# Fitting a Helical Minibinder to a DUF2147 Domain

The target is a DUF2147 domain-containing protein from Hyphomicrobiales, and the sequence used may be a single domain of it. The site is a patch of beta strands and adjoining loops, where hydrophobic side chains lie among glycines, polar groups and charges. The chemical problem is to cover the nonpolar surface without stranding polar groups or colliding with exposed backbone. Every structure and effect on binding described here comes from computation, not measurement.

Target sequence: MAGSFRRVAALAAFVLAATPAFADNYPISGRWGVSTSSAPGPVDCAQLRVITFNGNQRTDTGSGVPTYRNRTVRPNGTTEFSVVDVFTTGQISNAHTSYTLKLIDADRVDMNQQRGGLVKLRKCK

Starting binder, 66 residues: QDSPFAYIMKLLENGDVKSNARVRRRLIRFLKRQLRRMKRQGASADTDARYQVLEAFIEALEELAQ

Backbone model:
Amino acid sequence: MAGSFRRVAALAAFVLAATPAFADNYPISGRWGVSTSSAPGPVDCAQLRVITFNGNQRTDTGSGVPTYRNRTVRPNGTTEFSVVDVFTTGQISNAHTSYTLKLIDADRVDMNQQRGGLVKLRKCK
Amino acid sequence: QDSPFAYIMKLLENGDVKSNARVRRRLIRFLKRQLRRMKRQGASADTDARYQVLEAFIEALEELAQ
């Protein structure tokens, strides 16, 4: 008699409890220059395209967009993240771009764009 | 910032794009023309972040038309 209802609780899908769809911080911060340099450590960004990550927002000197804000940051293991950024006007709120960030080390990140090529980022001095 | 790109950004902020299909279609045509000009000058999504941004705006505008 007692055994029939135990499996019901085990199927509790509370493990699948949806987390709120908050924009998370980017996994990196600060100023990052676009560079293919193989030199170790941070680089001089004075003449580089610079992407600056600050919390859930970033800027990009090459794009002209005032600010991107992430919509999702999804970890894939410990060193790779799938990211969707949005940017908006007062009339358009659905412009977006998708990419992965692969953290190579403290000073090197690869940004692989879904509809573009690989952008190599190096931490700015 | 380059002047033409800043102008496009302002147009998207001040135009009546969401509620006026004629304005939206005209803007889509203008943006596509700018992409063609950039492509003739050697730009692509791989090499120019501004190209990627214009593509994203066109896609967003076309979604509003659906």
């Amino acid at each position: 008699m007692a055994g029939s209802f135990r499996r019901v609780a085990a199927l509790a899908a509370f493990v699948l409890a949806a987390t709120p769809a908050f924009a998370d911080n980017y996994p990196i911060s600060g100023r990052w220059g676009v560079s293919t340099s193989s030199a170790p450590g941070p680089v001089d960004c004075a003449q580089l395209r610079v992407i600056t990550f600050n919390g859930n927002q970033r800027t990009d000197t090459g794009s002209g967009v005032p600010t991107y804000r992430n919509r999702t940051v999804r970890p894939n293991g410990t060193t790779e993240f799938s990211v969707v950024d949005v940017f908006t006007t007062g009339q358009i709120s659905n412009a977006h771009t998708s990419y992965t960030l692969k953290l190579i080390d403290a000073d090197r990140v690869d940004m692989n764009q879904q509809r573009g090529g690989l952008v190599k980022l190096r931490k700015c001095k | 910032q380059d002047s033409p790109f800043a102008y496009i950004m302002k147009l998207l902020e001040n135009g009546d794009v969401k509620s006026n299909a004629r304005v939206r279609r005209r803007l889509i045509r203008f943006l596509k023309r700018q992409l063609r000009r950039m492509k003739r000058q050697g730009a692509s999504a791989d090499t120019d972040a501004r190209y990627q941004v214009l593509e994203a705006f066109i896609e967003a505008l076309e979604e509003l038309a659906q």

In the starting model, the binder's third helix lies across target V65, F87 and A95, with polar links to target N94, Q113 and R115. The binder's first helix and the loop after it meet target T89, Q91 and I92. Each candidate is made from the incumbent, the best design so far, and compared with it.

## 1. D46A

If you make D46A in this binder, predicted binding stays put. Binder D46, in the loop before the third helix, rests against target G116 and G117, and alanine keeps only the G116 contact. Glycines offer a carboxylate no countercharge, which may explain why removing it costs so little. The starting design remains the incumbent.

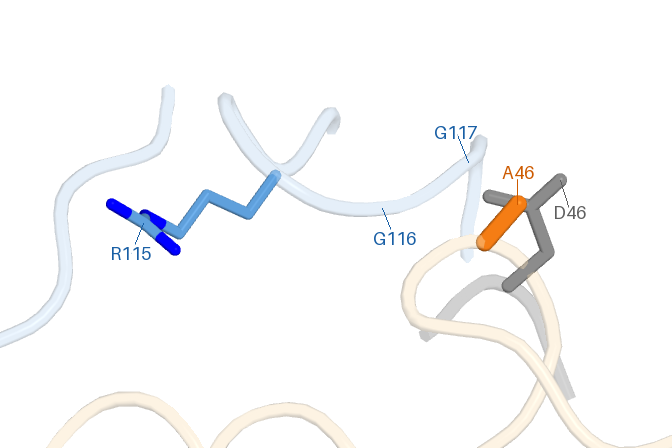
Binder D46A beside target R115, G116 and G117, with the old side chain gray, the new one orange and target residues blue. Here and below, any dashes link polar atoms that lie close in one sampled model; the text follows the consensus of the predictions, so the two can differ.

## 2. A49Q and E63F

For A49Q with E63F, the predicted call is far worse. Binder A49 sits against target S63 just before the third helix, while binder E63, near that helix's far end, hydrogen-bonds to target N94. The candidate has no reliable bound arrangement, so its contacts cannot be read. Phenylalanine cannot replace that hydrogen bond, and glutamine needs more room than alanine, but either could be responsible. Neither is kept.

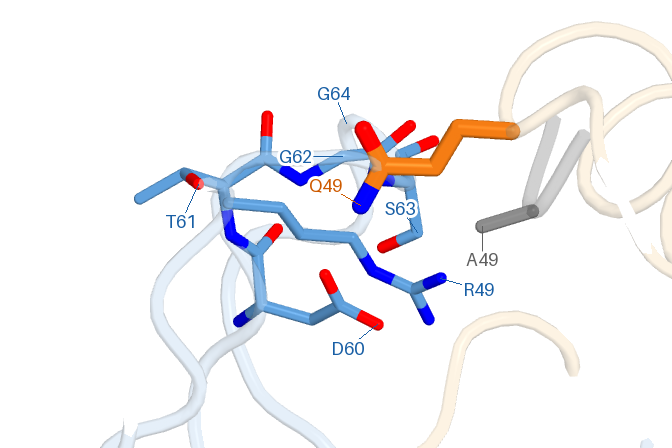
Binder A49Q, laid onto the earlier design's pose, near target R49, G62 and S63.

## 3. A49H and R50T

Carrying A49H and R50T, the binder is expected to be much weaker than the incumbent. Both original residues lean on target S63, and the model cannot place the altered binder with confidence. A rigid imidazole may crowd this glycine-flanked target loop, while threonine is shorter than arginine and less suited to a helix. The incumbent stands.

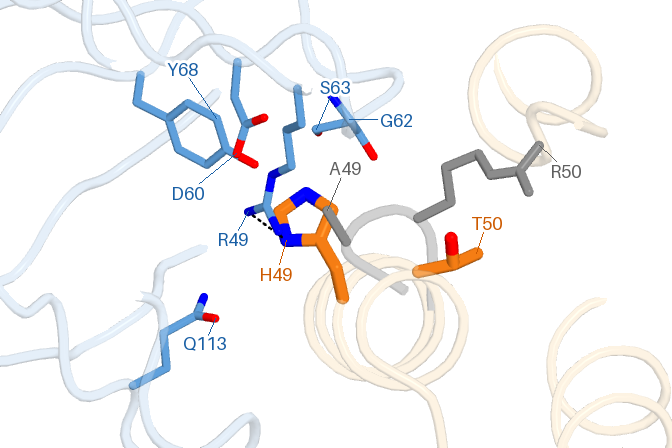
Binder A49H and R50T near target R49, D60, G62 and S63.

## 4. Q1S and E13Q

With Q1S and E13Q, modelled binding holds about level. The binder's first residue has no lasting contact with the target in either form. In the first helix, binder Q13 lies against target T89 just as E13 does, suggesting that this contact depends little on charge. Neither substitution is adopted.

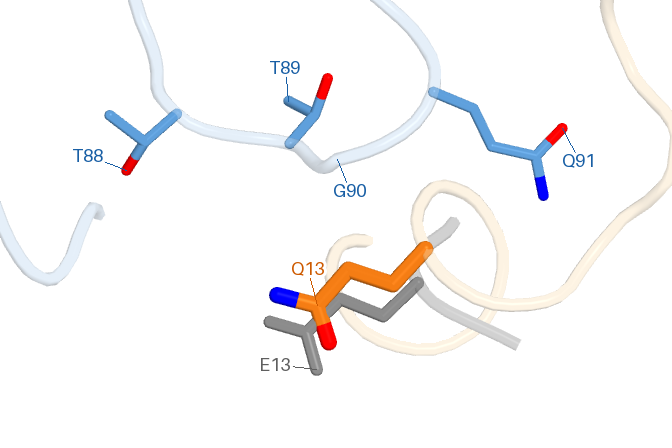
Binder E13Q beside target T89, G90 and Q91.

## 5. L12N and K18N

The computed call on L12N with K18N is no real difference. Binder L12, in the first helix, touches target T89 and I92 and makes a backbone hydrogen bond to target Q91; asparagine merely rests on Q91. In the following binder loop, K18 only grazes target Q91, whereas N18 hydrogen-bonds to its backbone. A loss and a gain may be cancelling. The incumbent is unchanged.

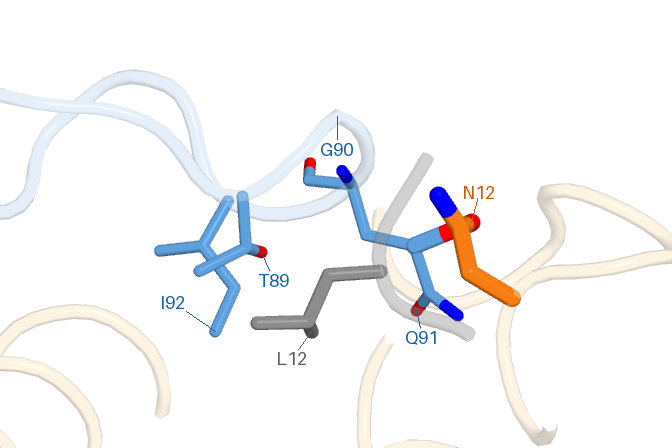
Binder L12N beside target T89, Q91 and I92.

## 6. G15A and V53R

Make G15A and V53R, and predicted binding drops steeply. Binder G15, a loop residue, forms a backbone hydrogen bond to target Q91, and binder V53, in the third helix, covers target V65 and F87. No dependable complex emerges. Arginine would put a long, charged group on a hydrophobic patch, a plausible cause, although losing glycine's backbone freedom could also matter. Both are discarded.

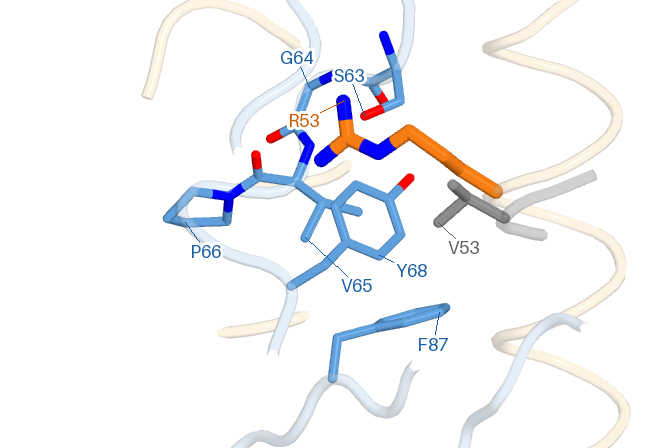
Binder V53R, laid onto the earlier design's pose, near target V65, Y68 and F87.

## 7. Q52E and E59D

For Q52E with E59D, the predicted call is better. Both lie in the binder's third helix. Binder Q52 hydrogen-bonds to target Q113; E52 instead bonds to target T97 and forms a salt bridge with target R115. Binder E59 hardly reaches that arginine, but the shorter D59 makes a second salt bridge to it.

Elsewhere, binder A45 gains a backbone hydrogen bond to target Q113, and binder E13 and E55 settle against target G90 and R115, respectively. Better pairing of the arginine's positive charge is a reasonable explanation, though the two contributions cannot be separated. This candidate becomes the incumbent.

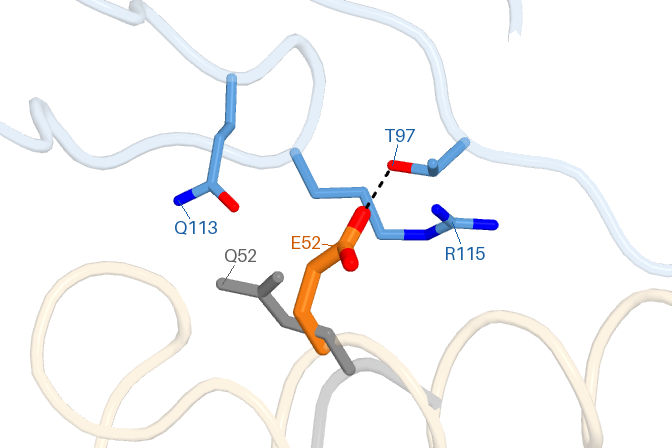
Binder Q52E with target T97, Q113 and R115.

## 8. K18Q and A60V

Carrying K18Q and A60V, the binder is predicted to be far weaker than the incumbent. Binder K18 only brushes target Q91, but binder A60, in the third helix, fits against target N94 and A95 and makes a backbone hydrogen bond to N94. The candidate finds no convincing placement. Since a binder with asparagine at 18 was tolerated, suspicion falls on valine, whose branched side chain may not fit so close an approach. The pair is dropped.

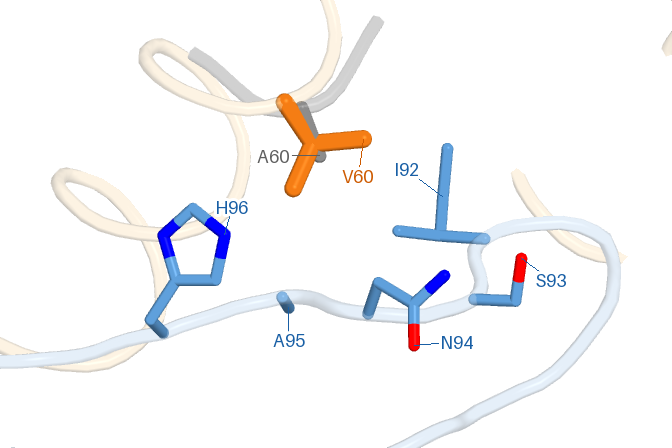
Binder A60V near target I92, N94 and A95.

## 9. A49Q and E52Q

If you make A49Q and E52Q, computed binding goes down. Binder Q49 keeps alanine's contacts with target G62 and S63 and adds a hydrogen bond to target R49. Binder Q52, however, gives up glutamate's hydrogen bond to target T97 and salt bridge to target R115, retaining only glancing contacts. Binder A45 also loses its bond to target Q113, and contacts around the first helix shift.

The result fits a preference for acid at binder 52, but A49Q appeared in an earlier weaker candidate and may share the blame. The incumbent stays.

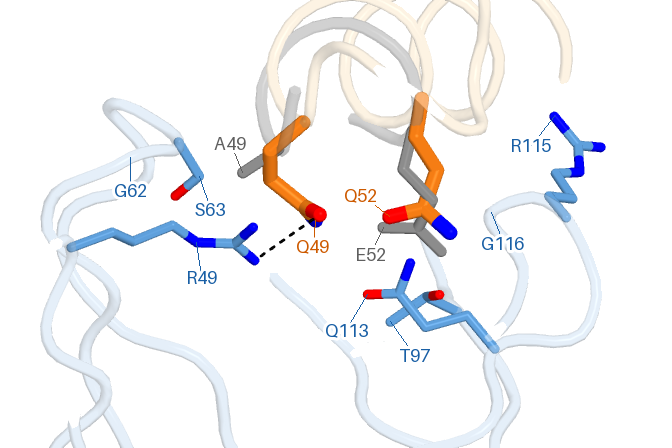
Binder A49Q and E52Q with target R49, S63, T97, Q113 and R115.

## 10. L12Y and E13N

The modelled call on L12Y with E13N is much worse. In the incumbent, binder L12 lies on target T89 and I92, and binder E13 on target G90. The new pair leaves the binding geometry unresolved. Earlier candidates tolerated N12 and Q13, so the original side chains do not seem indispensable. Tyrosine's bulk or asparagine's low helix propensity may be the trouble. Neither is retained.

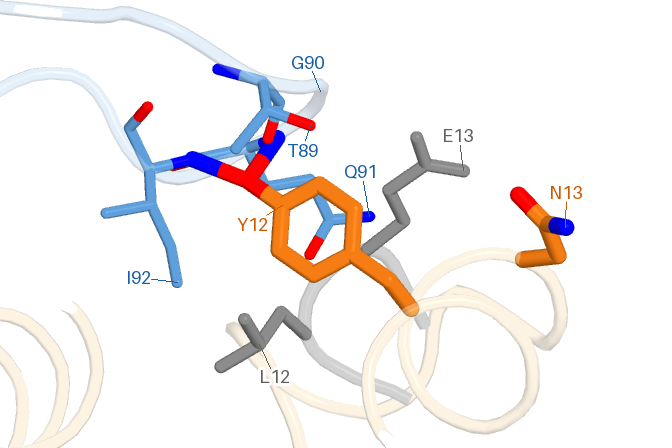
Binder L12Y and E13N near target T89, G90, Q91 and I92.

## 11. F57I

Carrying F57I alone, the binder is predicted to be stronger than the incumbent. Binder F57, midway along the third helix, touches target F87, T89 and A95. Isoleucine keeps the first two contacts and lets go of A95, while binder E13 leaves target G90. Lost contacts do not explain a gain, but a more compact hydrophobic side chain may seat the helix more comfortably. F57I joins the incumbent.

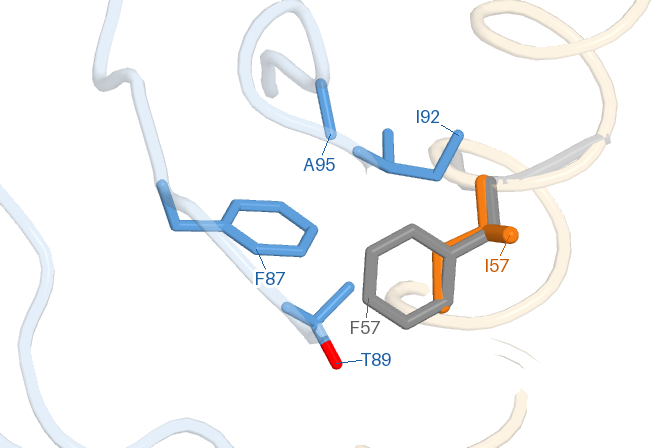
Binder F57I with target F87, T89, I92 and A95.

## 12. R50Q and I57F

With R50Q and I57F, expected binding falls. Binder R50 rests on target S63, whereas glutamine finds no steady partner. The restored binder F57 meets target T89 and I92, missing the F87 contact that isoleucine makes. Binder G15 and V17 gain backbone hydrogen bonds to target Q91, but binder L12 loses its own, and binder A45 loses its bond to target Q113. The decline agrees with the preference for isoleucine, so any separate cost of R50Q is unknown. The incumbent holds.

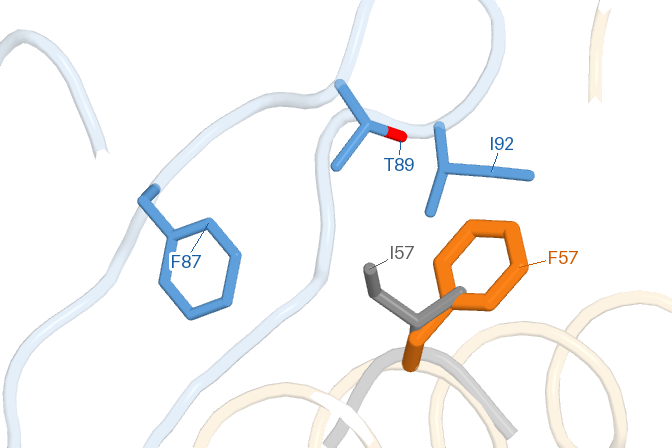
Binder I57F with target F87, T89 and I92.

## 13. I57S and D59Y

For I57S with D59Y, the predicted call is worse. Small, polar binder S57 scarcely reaches target T89 and abandons target F87. Binder Y59 lies against target R115 but cannot reproduce aspartate's salt bridge. Binder F5 and R50 also slip off target S63. Lost hydrophobic cover and lost charge pairing could both contribute, and neither substitution goes forward.

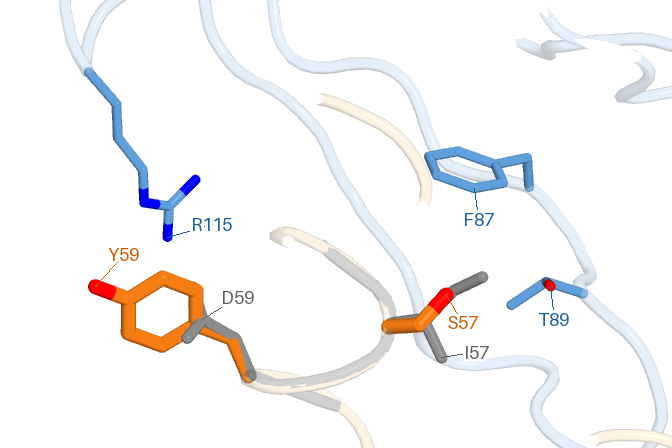
Binder I57S and D59Y with target F87, T89 and R115.

## 14. E52G and I57A

Carrying E52G and I57A, the binder is modelled as far weaker than the incumbent. Glycine at binder 52 loses the hydrogen bond to target T97 and may also loosen the helix. Alanine at binder 57 only skims target T89 and I92, with no hold on target F87. Taken together, the variants at 57 suggest a space suited to a medium-sized hydrophobe, although both small replacements came with a second change. The incumbent remains.

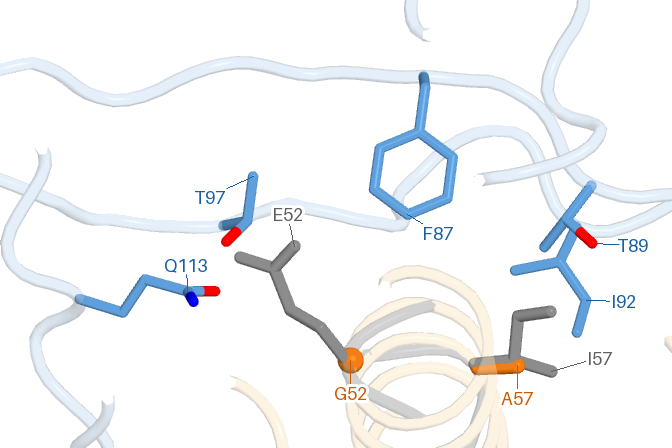
Binder I57A and E52G with target F87, T89, I92, T97 and Q113.

## 15. D46A and E55I

If you make D46A and E55I, predicted binding goes up. Binder A46 trades aspartate's contact with target G117 for light touches on target V34, R49, G116, L118 and V119. In the third helix, binder I55 lies against target R115 as glutamate did, presumably suiting the arginine's aliphatic stem.

Binder A45 exchanges its hydrogen bond to target Q113 for a packing contact, and its backbone now bonds to target R49 and G116. Binder E52 loses its bond to target T97. D46A alone made little difference in the starting design, so the gain may come from E55I, the combination or the changed background. Both enter the incumbent.

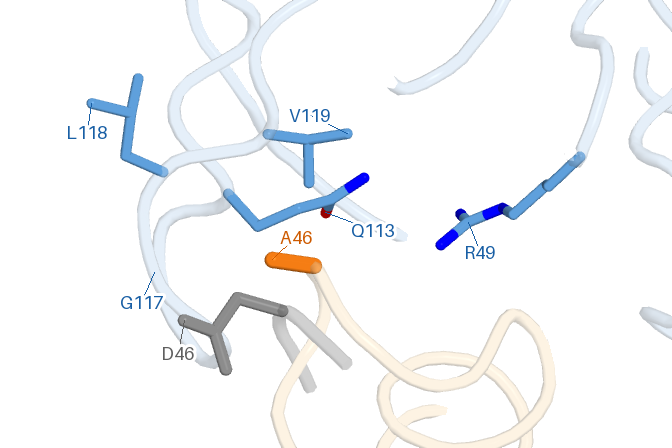
Binder D46A with target R49, Q113, G117, L118 and V119.

## 16. K18R and L31A

The computed call on K18R with L31A is better. Binder K18 rests on target Q91; arginine keeps that contact and adds a hydrogen bond to the Q91 backbone, a natural partner for a guanidinium donor. Binder residue 31, in the second helix, has no sustained target contact before or after. The new bond is the visible explanation, but an indirect effect of L31A cannot be excluded. Both are carried forward.

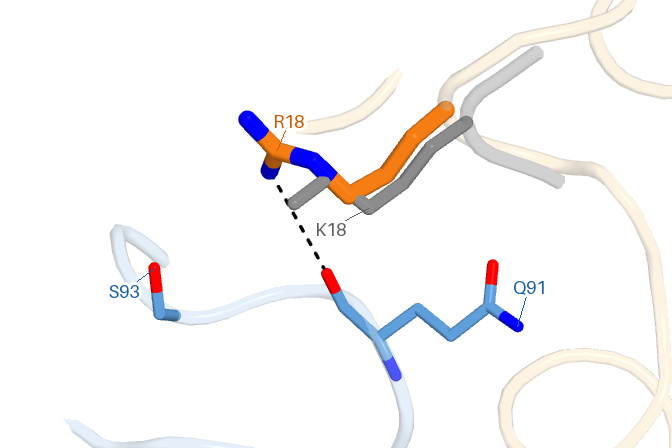
Binder K18R beside target Q91 and S93.

## What the target asks of a binder

The last candidate is the best overall. It carries K18R, L31A, D46A, Q52E, E55I, F57I and E59D, has a confidently modelled interface, and is predicted to bind far better than the starting design.

Final binder: QDSPFAYIMKLLENGDVRSNARVRRRLIRFAKRQLRRMKRQGASAATDARYEVLIAIIDALEELAQ

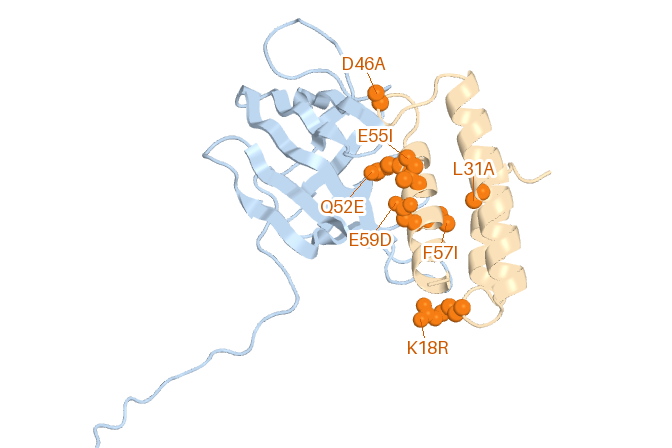
The final complex, with the target pale blue, the binder pale orange and side chains that differ from the start as orange spheres.

The predictions favor a third helix with a compact hydrophobic face: binder V53 and A56 on target F87, I57 on target T89, A60 on target A95 and L61 on target I92. The preference for isoleucine over phenylalanine at binder 57 is the only gain traced to a single substitution.

Around that face, they favor acids at binder 52 and 59. In the final model, binder E52 hydrogen-bonds to target T97 and Q113, despite the like charge of target D60 nearby. Binder D59 pairs with target R115, binder I55 lies along the same arginine, and binder E63 bonds to target N94. At the edges, the favored design holds the backbone of target Q91 through binder L12 and R18, that of target G116 through binder A45, and target S63 through binder A49 and R50.

The predictions argue against extra bulk at binder 12, 49 and 60, a charge at 53, very small side chains at 57, and removal of the acids at 52, 59 or 63. Each of these warnings rests on paired substitutions and is correspondingly tentative.